# Mutating an antibody Fv against Orenia hemerythrin

The target was hemerythrin from Orenia, possibly a single domain of it. The site was a largely helical surface mixing aromatic and charged side chains.

Target: MFIKWADDFNIGIELIDRQHQEIFRQTNNFLKKLEKNKDNREKSTETVEHLFYFLSDYFVTHFNDEEELQLKYKYPKYERHKEIHQNFIRKINKIKYEFFDEEESIDELVEIITDKIMEWLINHIAEEDTKISEYIKTHDIK

Starting Fv: VH: QVQLQQSGPELVRPGVSVKISCKGSGYTFDDYIMHWVKQSHAESLEWIGVIIPSFDYINYNQKFKDKATMTVDISSSTAYLELARLTSEDSAIYYCARPRGANSAFAYWGQGTLVTVSS VL: DIVMTQTPKFLLVSAGDKVTITCKASQSIDGFITWYQQKPGQSPKLLIYYASKRHTGVPDRFTGSGYGTDFTFTISTVQAEDLAVYFCQQTLMSPYTFGGGTKVEIK

Computed backbone of the complex, before any changes:
């Protein structure tokens, strides 16, 4: 499975765009590793566990950098956007916890990565992160 | 059985660096996440950071970003914590710890490495 | 950073007593709290994870509860070997911060 990056996902803030691209790159690299290890159930499970751990930790770093920009420019919807971020981190950690302490199929976990985590990110970029970029452009002219 | 064996105590002068080792056994080292924790006294634990060997990924607690450097040597199943420009505030016990699976609960801890910075 | 406020700092109890330790998080961490025991001269030992789940081999007298910001750790009938410092840790997001610890001593 492969998750395609589209240039339309760039919001025009170099640090944030690099971090979004890094999430896609690392997710795709792990999906390739998972395909290579498909005949070793223990190794495949550990590969997916490490991916979820990486994603949940990296999203915290990424969201902190976005929120620092929002504070720097006094973005009016900062509190709402921070709440959206925190709810997503809780969701990722709940998935990590509930599914990895039970016998889950690898296919189900891969589907969660693509359909819930990465789809959320794409929609979040389109609906929320672009508004930050637009706001900053208005204020950075000064 | 999973074991984390740390290097022995260090007594050092202010201003020098120290490098602590943590050797893992009883599991595949490359497949596990490693954390480092500082204990300054019996009731003070601080998370230093995490290294994920399979991702070549490192995340430091901002408090330790200019103090600590985490590395791994997969061929020897050993993680390292280097502490720079030591002061008396760096005197502590330093632990390596790893989670159980994907959760962030630290199921396995090294025995700790005492670092004492004397003037 | 999420601040974990742990109380009390110290308990002196008799064998057979109930011990109650609390941690309060500065923001919701759902159930992502972990409890450790550290006996004198030893490394921390995992007791409870995800607020209420016992790690393998942990006796039934150790329990945890709570959700959101307020969490409780209980030793139902304390024994002499339970002399230790107990720590909570939030495990929702980095930095994975610890409470200040509770020293439990047995008369």
């Amino acid at each position: 499975m492969f998750i395609k990056w589209a240039d339309d996902f760039n919001i025009g803030i170099e640090l944030i765009d690099r971090q979004h691209q890094e999430i896609f790159r690392q997710t795709n690299n792990f999906l390739k590793k998972l395909e290579k290890n498909k005949d070793n159930r223990e190794k495949s499970t550990e590969t997916v566990e490490h991916l979820f751990y990486f994603l949940s930790d990296y999203f915290v770093t990424h969201f902190n950098d976005e929120e620092e920009l929002q504070l720097k420019y006094k973005y009016p919807k900062y509190e709402r956007h921070k709440e959206i971020h925190q709810n997503f981190i809780r969701k990722i950690n709940k998935i990590k916890y509930e599914f990895f302490d039970e016998e889950e199929s690898i296919d189900e976990l891969v589907e969660i990565i693509t359909d819930k985590i990465m789809e959320w990110l794409i929609n979040h970029i389109a609906e929320e992160d672009t508004k930050i970029s637009e706001y900053i452009k208005t204020h950075d002219i000064k | 059985q999973v074991q984390l064996q740390q290097s022995g105590p260090e007594l050092v002068r202010p201003g020098v660096s120290v490098k602590i080792s943590c050797k893992g056994s009883g599991y595949t080292f490359d497949d596990y996440i490693m954390h480092w924790v500082k204990q300054s006294h019996a009731e003070s634990l601080e998370w230093i950071g995490v290294i994920i060997p399979s991702f070549d990924y490192i995340n430091y607690n901002q408090k330790f970003k200019d103090k600590a450097t985490m590395t791994v040597d997969i061929s020897s199943s050993t993680a390292y914590l280097e502490l720079a420009r030591l002061t008396s505030e760096d005197s502590a016990i330093y632990y390596c710890a790893r989670p159980r699976g994907a959760n962030s609960a630290f199921a396995y801890w090294g025995q700790g490495t005492l670092v004492t910075v004397s003037s | 950073d999420i601040v974990m406020t742990q109380t009390p700092k110290f308990l002196l109890v008799s064998a057979g007593d109930k011990v109650t330790i609390t941690c309060k998080a500065s923001q919701s961490i759902d159930g992502f709290i972990t409890w450790y025991q550290q006996k004198p001269g030893q490394s921390p030992k995992l007791l409870i994870y995800y607020a209420s789940k016992r790690h393998t081999g942990v006796p039934d007298r150790f329990t945890g509860s709570g959700y959101g910001t307020d969490f409780t750790f209980t030793i139902s009938t304390v024994q002499a070997e339970d002399l230790a410092v107990y720590f909570c840790q939030q495990t929702l997001m980095s930095p994975y911060t610890f409470g200040g610890g509770t020293k439990v001593e047995i008369k």

All structures and outcomes here are unverified model predictions rather than measurements. H: and L: mark the antibody's heavy and light chains, each numbered sequentially, and unprefixed residues are the target's.

## Step 1. L: Y to M at position 49, S to I at position 94

Framework residue L:Y49 lay against Y97, and L:S94 in CDR-L3 hydrogen-bonded to D57. According to the prediction, the variant bound far worse than the starting design and was dropped. No reliable pose emerged, but losing an aromatic contact or putting hydrocarbon beside a carboxylate could have been responsible.

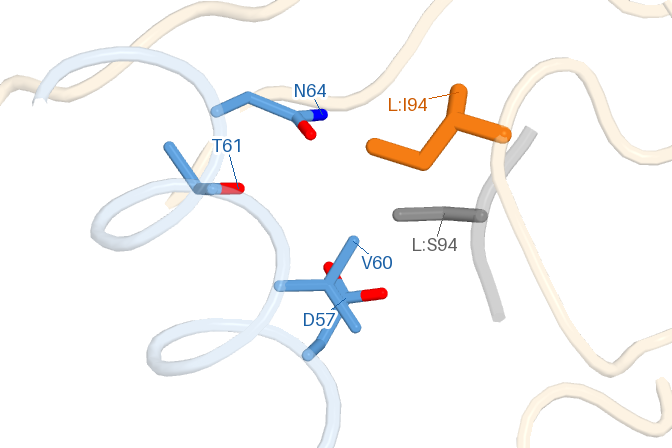
L: S to I at position 94 near D57, with the old side chain gray, the new orange and target residues blue. Here and below, any dashes link polar atoms that lie close in one sampled model; a bond that most other predictions lack is treated as absent in the text.

## Step 2. H: S to G at position 54, L: Y to E at position 50

H:S54 in CDR-H2 hydrogen-bonded to H50, and L:Y50 in CDR-L2 touched Y97. Predicted binding strength seemed far lower than for the running best, which stayed. The model could not place this variant confidently. Glutamate may have been a poor substitute for a ring against Y97.

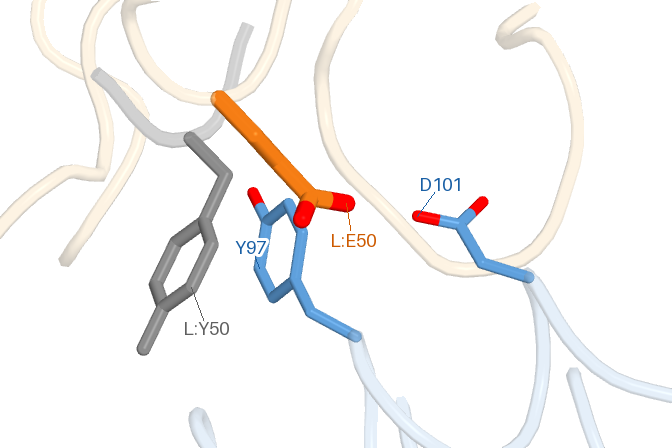
L: Y to E at position 50, with Y97 and D101.

## Step 3. L: G to E at position 31, Y to F at position 96

L:G31 in CDR-L1 had no stable contact, while L:Y96 in CDR-L3 hydrogen-bonded to D57. The model suggested higher affinity than before, and both mutations were kept. L:E31 formed a salt bridge with K94, perhaps outweighing the bond lost with the tyrosine hydroxyl. H:S54 also lost its bond to H50.

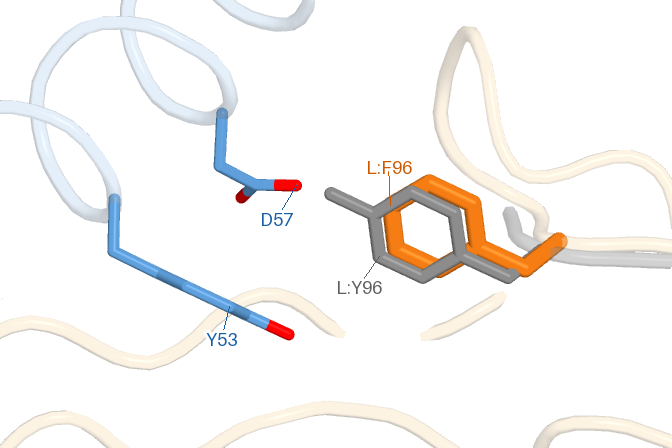
L: Y to F at position 96, with Y53 and D57.

## Step 4. H: V to M at position 50, L: T to I at position 91

H:V50 in CDR-H2 grazed Y53 and D57, and L:T91 in CDR-L3 grazed N93. The variant was predicted to bind far worse than the running best and was discarded. It gave no dependable pose; either larger side chain may have crowded the interface.

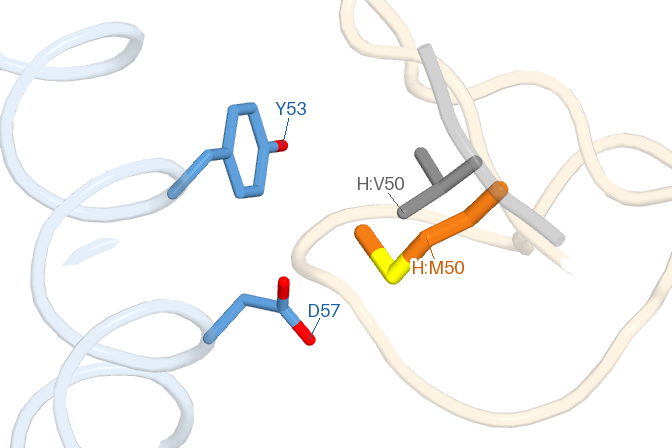
H: V to M at position 50, with Y53 and D57.

## Step 5. H: S to D at position 54, L: M to Q at position 93

H:S54 now only brushed K33 and H50, while L:M93 in CDR-L3 touched V60 and I89. Computed binding strength rose, making this the running best. H:D54 rested against H50 and hydrogen-bonded to it, plausibly because a carboxylate suits histidine. L:Q93 retained only V60.

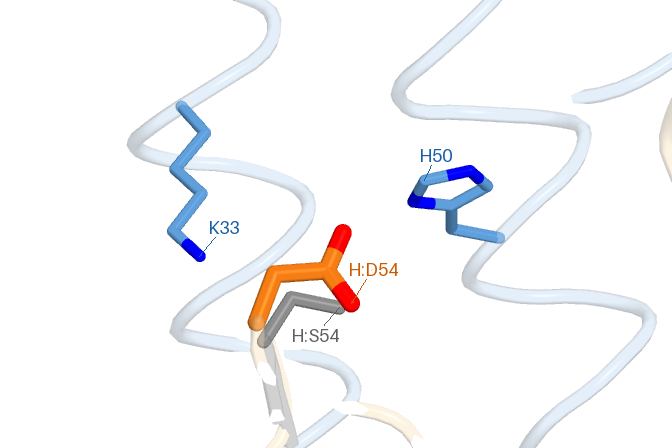
H: S to D at position 54, with K33 and H50.

## Step 6. H: I to L at position 33, L: Y to G at position 50

H:I33 in CDR-H1 sat against H50 and Y53, and L:Y50 against Y97. The model put affinity far lower than before, so neither mutation was kept. H:L33 lost H50, L:G50 hardly reached Y97, and H:H35 lost a hydrogen bond to Y53. Packing probably loosened around both target tyrosines.

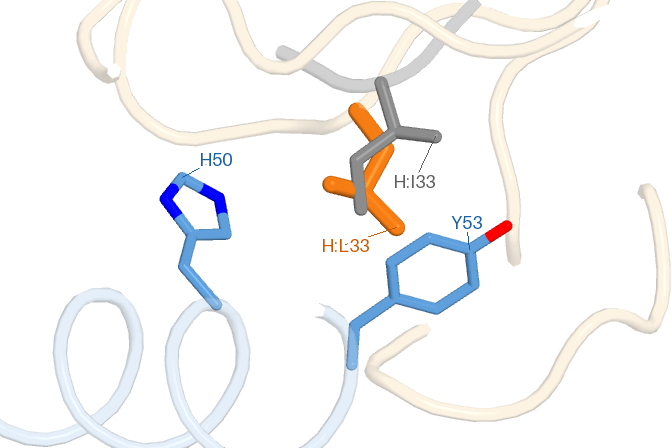
H: I to L at position 33, with H50 and Y53.

## Step 7. H: N to R at position 103, A to D at position 105

In CDR-H3, H:N103 skimmed Y53 and F100, and H:A105 had no lasting contact. According to the prediction, this variant bound better and became the running best. H:R103 lay against Y97, while H:D105 and H:S104 hydrogen-bonded to it. Enclosing that tyrosine likely outweighed its lost contacts with L:K53.

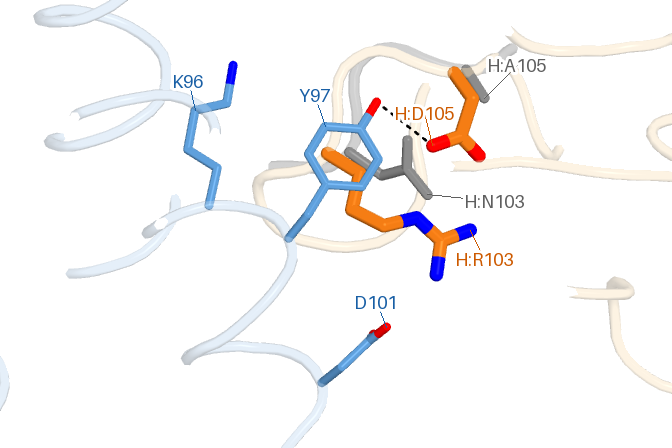
H: N to R at position 103 and A to D at position 105, with K96, Y97 and D101.

## Step 8. H: R to K at position 103, D to E at position 105

Both old residues engaged Y97. Predicted binding strength seemed about level with the running best, which was retained. H:K103 still touched Y97 and added a salt bridge to D101, while H:E105 kept a hydrogen bond to Y97. The similar chemistry apparently served equally well.

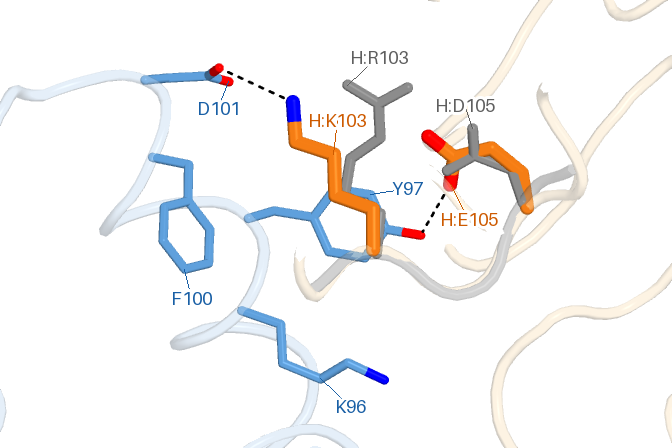
H: R to K at position 103 and D to E at position 105, with Y97 and D101.

## Step 9. H: Y to I at position 32, F to Y at position 55; L: T to V at position 91

H:Y32 in CDR-H1 grazed H50, and L:T91 grazed N93 and Y97. H:F55 in CDR-H2 nestled among Q26, H50, L51 and F54. The model suggested higher affinity, and all three were carried forward.

H:Y55 added a hydrogen bond to the L51 backbone, H:I32 made no stable contact, and L:V91 stayed marginal. The L:E31 salt bridge disappeared. The hydroxyl may have helped, but its effect was not isolated.

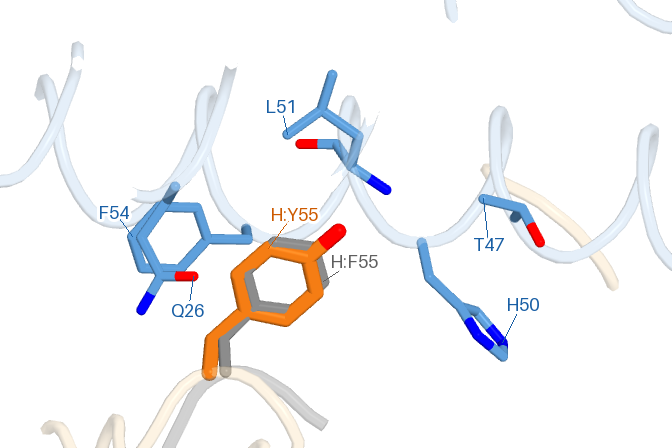
H: F to Y at position 55, with Q26, H50, L51 and F54.

## Step 10. H: I to T at position 52, L: F to Y at position 96

H:I52 in CDR-H2 pressed against Y53 and F54, while L:F96 scarcely met D57. The variant was predicted to bind worse and was dropped. L:Y96 regained its bond to D57, but H:T52 lost both rings and H:Y55 lost L51. Threonine was probably too small and polar for this aromatic patch.

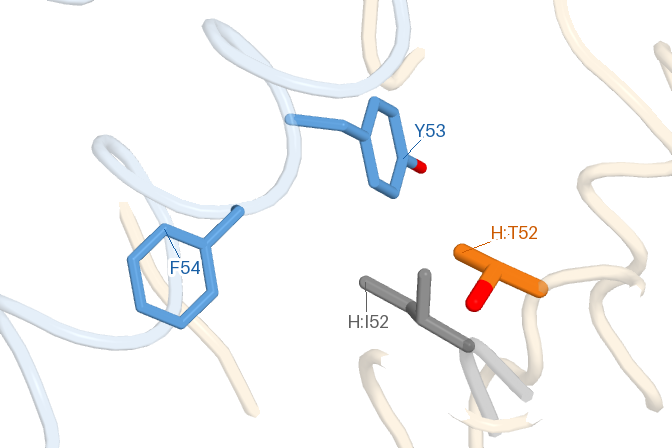
H: I to T at position 52, with Y53 and F54.

## Step 11. H: F to I at position 29, I to T at position 52, Y to S at position 57

H:F29 in CDR-H1 touched E46, and H:I52 touched Y53 and F54. H:Y57 in CDR-H2 covered F54, D57 and Y58 and hydrogen-bonded to D57. Computed binding strength fell far below the running best, which stood. H:I29 and H:T52 lost contact, and H:S57 kept F54 and a bond to D57 but lost Y58. Shrinking these side chains likely removed too much packing.

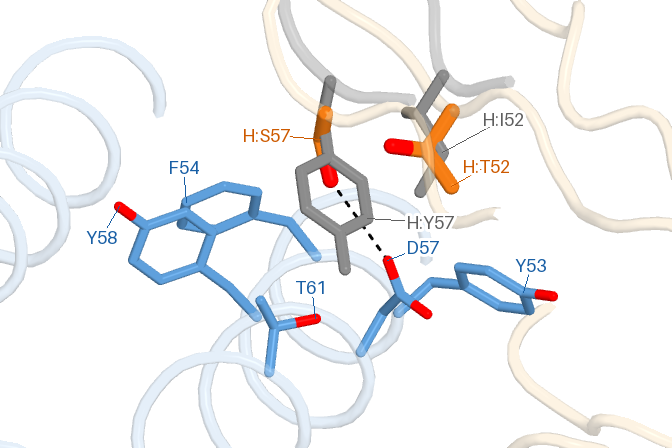
H: Y to S at position 57 and I to T at position 52, with Y53, F54, D57 and Y58.

## Step 12. L: S to Q at position 28, F to N at position 32

In CDR-L1, L:S28 brushed R90, and L:F32 lay against N93, K94 and Y97. The model left affinity about where it was, and the running best stayed. L:Q28 settled against R90, perhaps offsetting the much fainter contacts of L:N32.

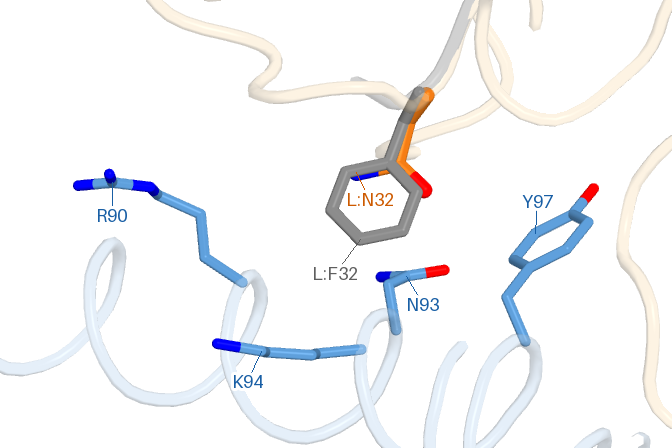
L: F to N at position 32, with N93, K94 and Y97.

## Step 13. H: Y to M at position 57, P to A at position 99

H:Y57 supplied packing and hydrogen bonds around D57, and H:P99 in CDR-H3 touched Y53. The prediction had this variant binding far worse, so it was discarded. H:M57 kept the packing without the bonds, and H:A99 lost Y53. Either loss could have mattered, as could greater loop flexibility without proline.

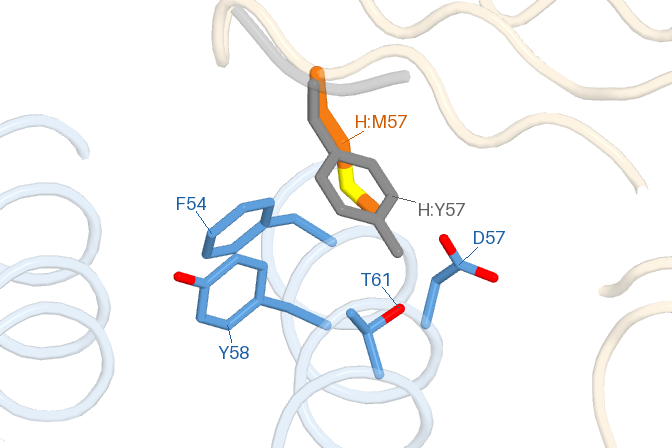
H: Y to M at position 57, with F54, D57 and Y58.

## Step 14. H: T to S at position 28, P to T at position 53, Y to F at position 55

H:T28 in CDR-H1 and H:P53 in CDR-H2 had no stable contacts, while H:Y55 hydrogen-bonded to the L51 backbone. Predicted binding strength seemed roughly level, leaving the running best unchanged. H:S28 and H:T53 also stayed clear of the target. H:F55 lost the L51 bond but kept its packing, suggesting that the ring mattered more than the hydroxyl.

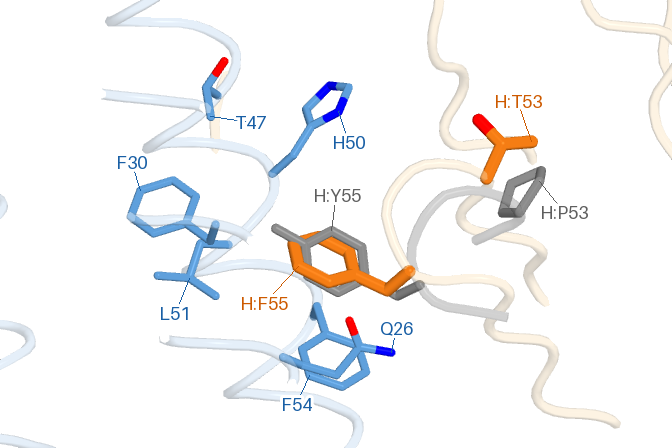
H: Y to F at position 55 and P to T at position 53, with Q26, H50, L51 and F54.

## The final design and what the target wants

The best design came from step 9, included the mutations of steps 3, 5 and 7, and was predicted to bind far better than the start.

Final Fv: VH: QVQLQQSGPELVRPGVSVKISCKGSGYTFDDIIMHWVKQSHAESLEWIGVIIPDYDYINYNQKFKDKATMTVDISSSTAYLELARLTSEDSAIYYCARPRGARSDFAYWGQGTLVTVSS VL: DIVMTQTPKFLLVSAGDKVTITCKASQSIDEFITWYQQKPGQSPKLLIYYASKRHTGVPDRFTGSGYGTDFTFTISTVQAEDLAVYFCQQVLQSPFTFGGGTKVEIK

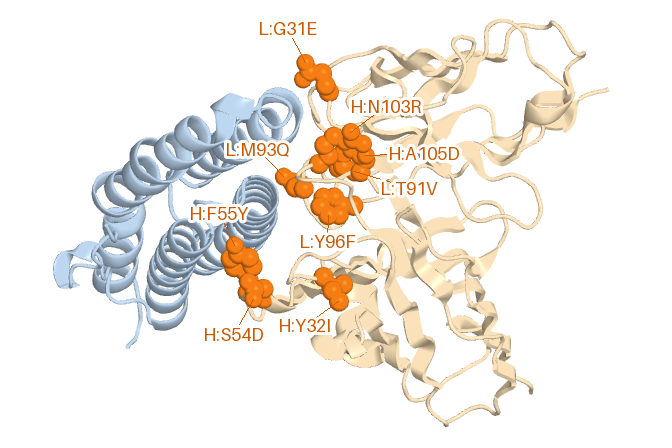
The final complex, with the target pale blue, the binder pale orange and side chains differing from the start as orange spheres.

The predictions favored hydrophobic packing around H50, Y53 and F54, from H:I33, H:I52, H:P99 and an aromatic ring at H:55. Near D57 they favored hydrogen-bond donors, namely H:Y57, H:N59 and L:S94, although a hydroxyl at L:96 was dispensable. Y97 was best surrounded by L:Y49, L:Y50, a long basic residue at H:103 and an acidic one at H:105.

They disfavored variants that shrank H:I52 or removed the rings at H:57, L:49 or L:50, and the one that enlarged H:50 and L:91 together. Because mutations always came in groups, these individual preferences remain inferences.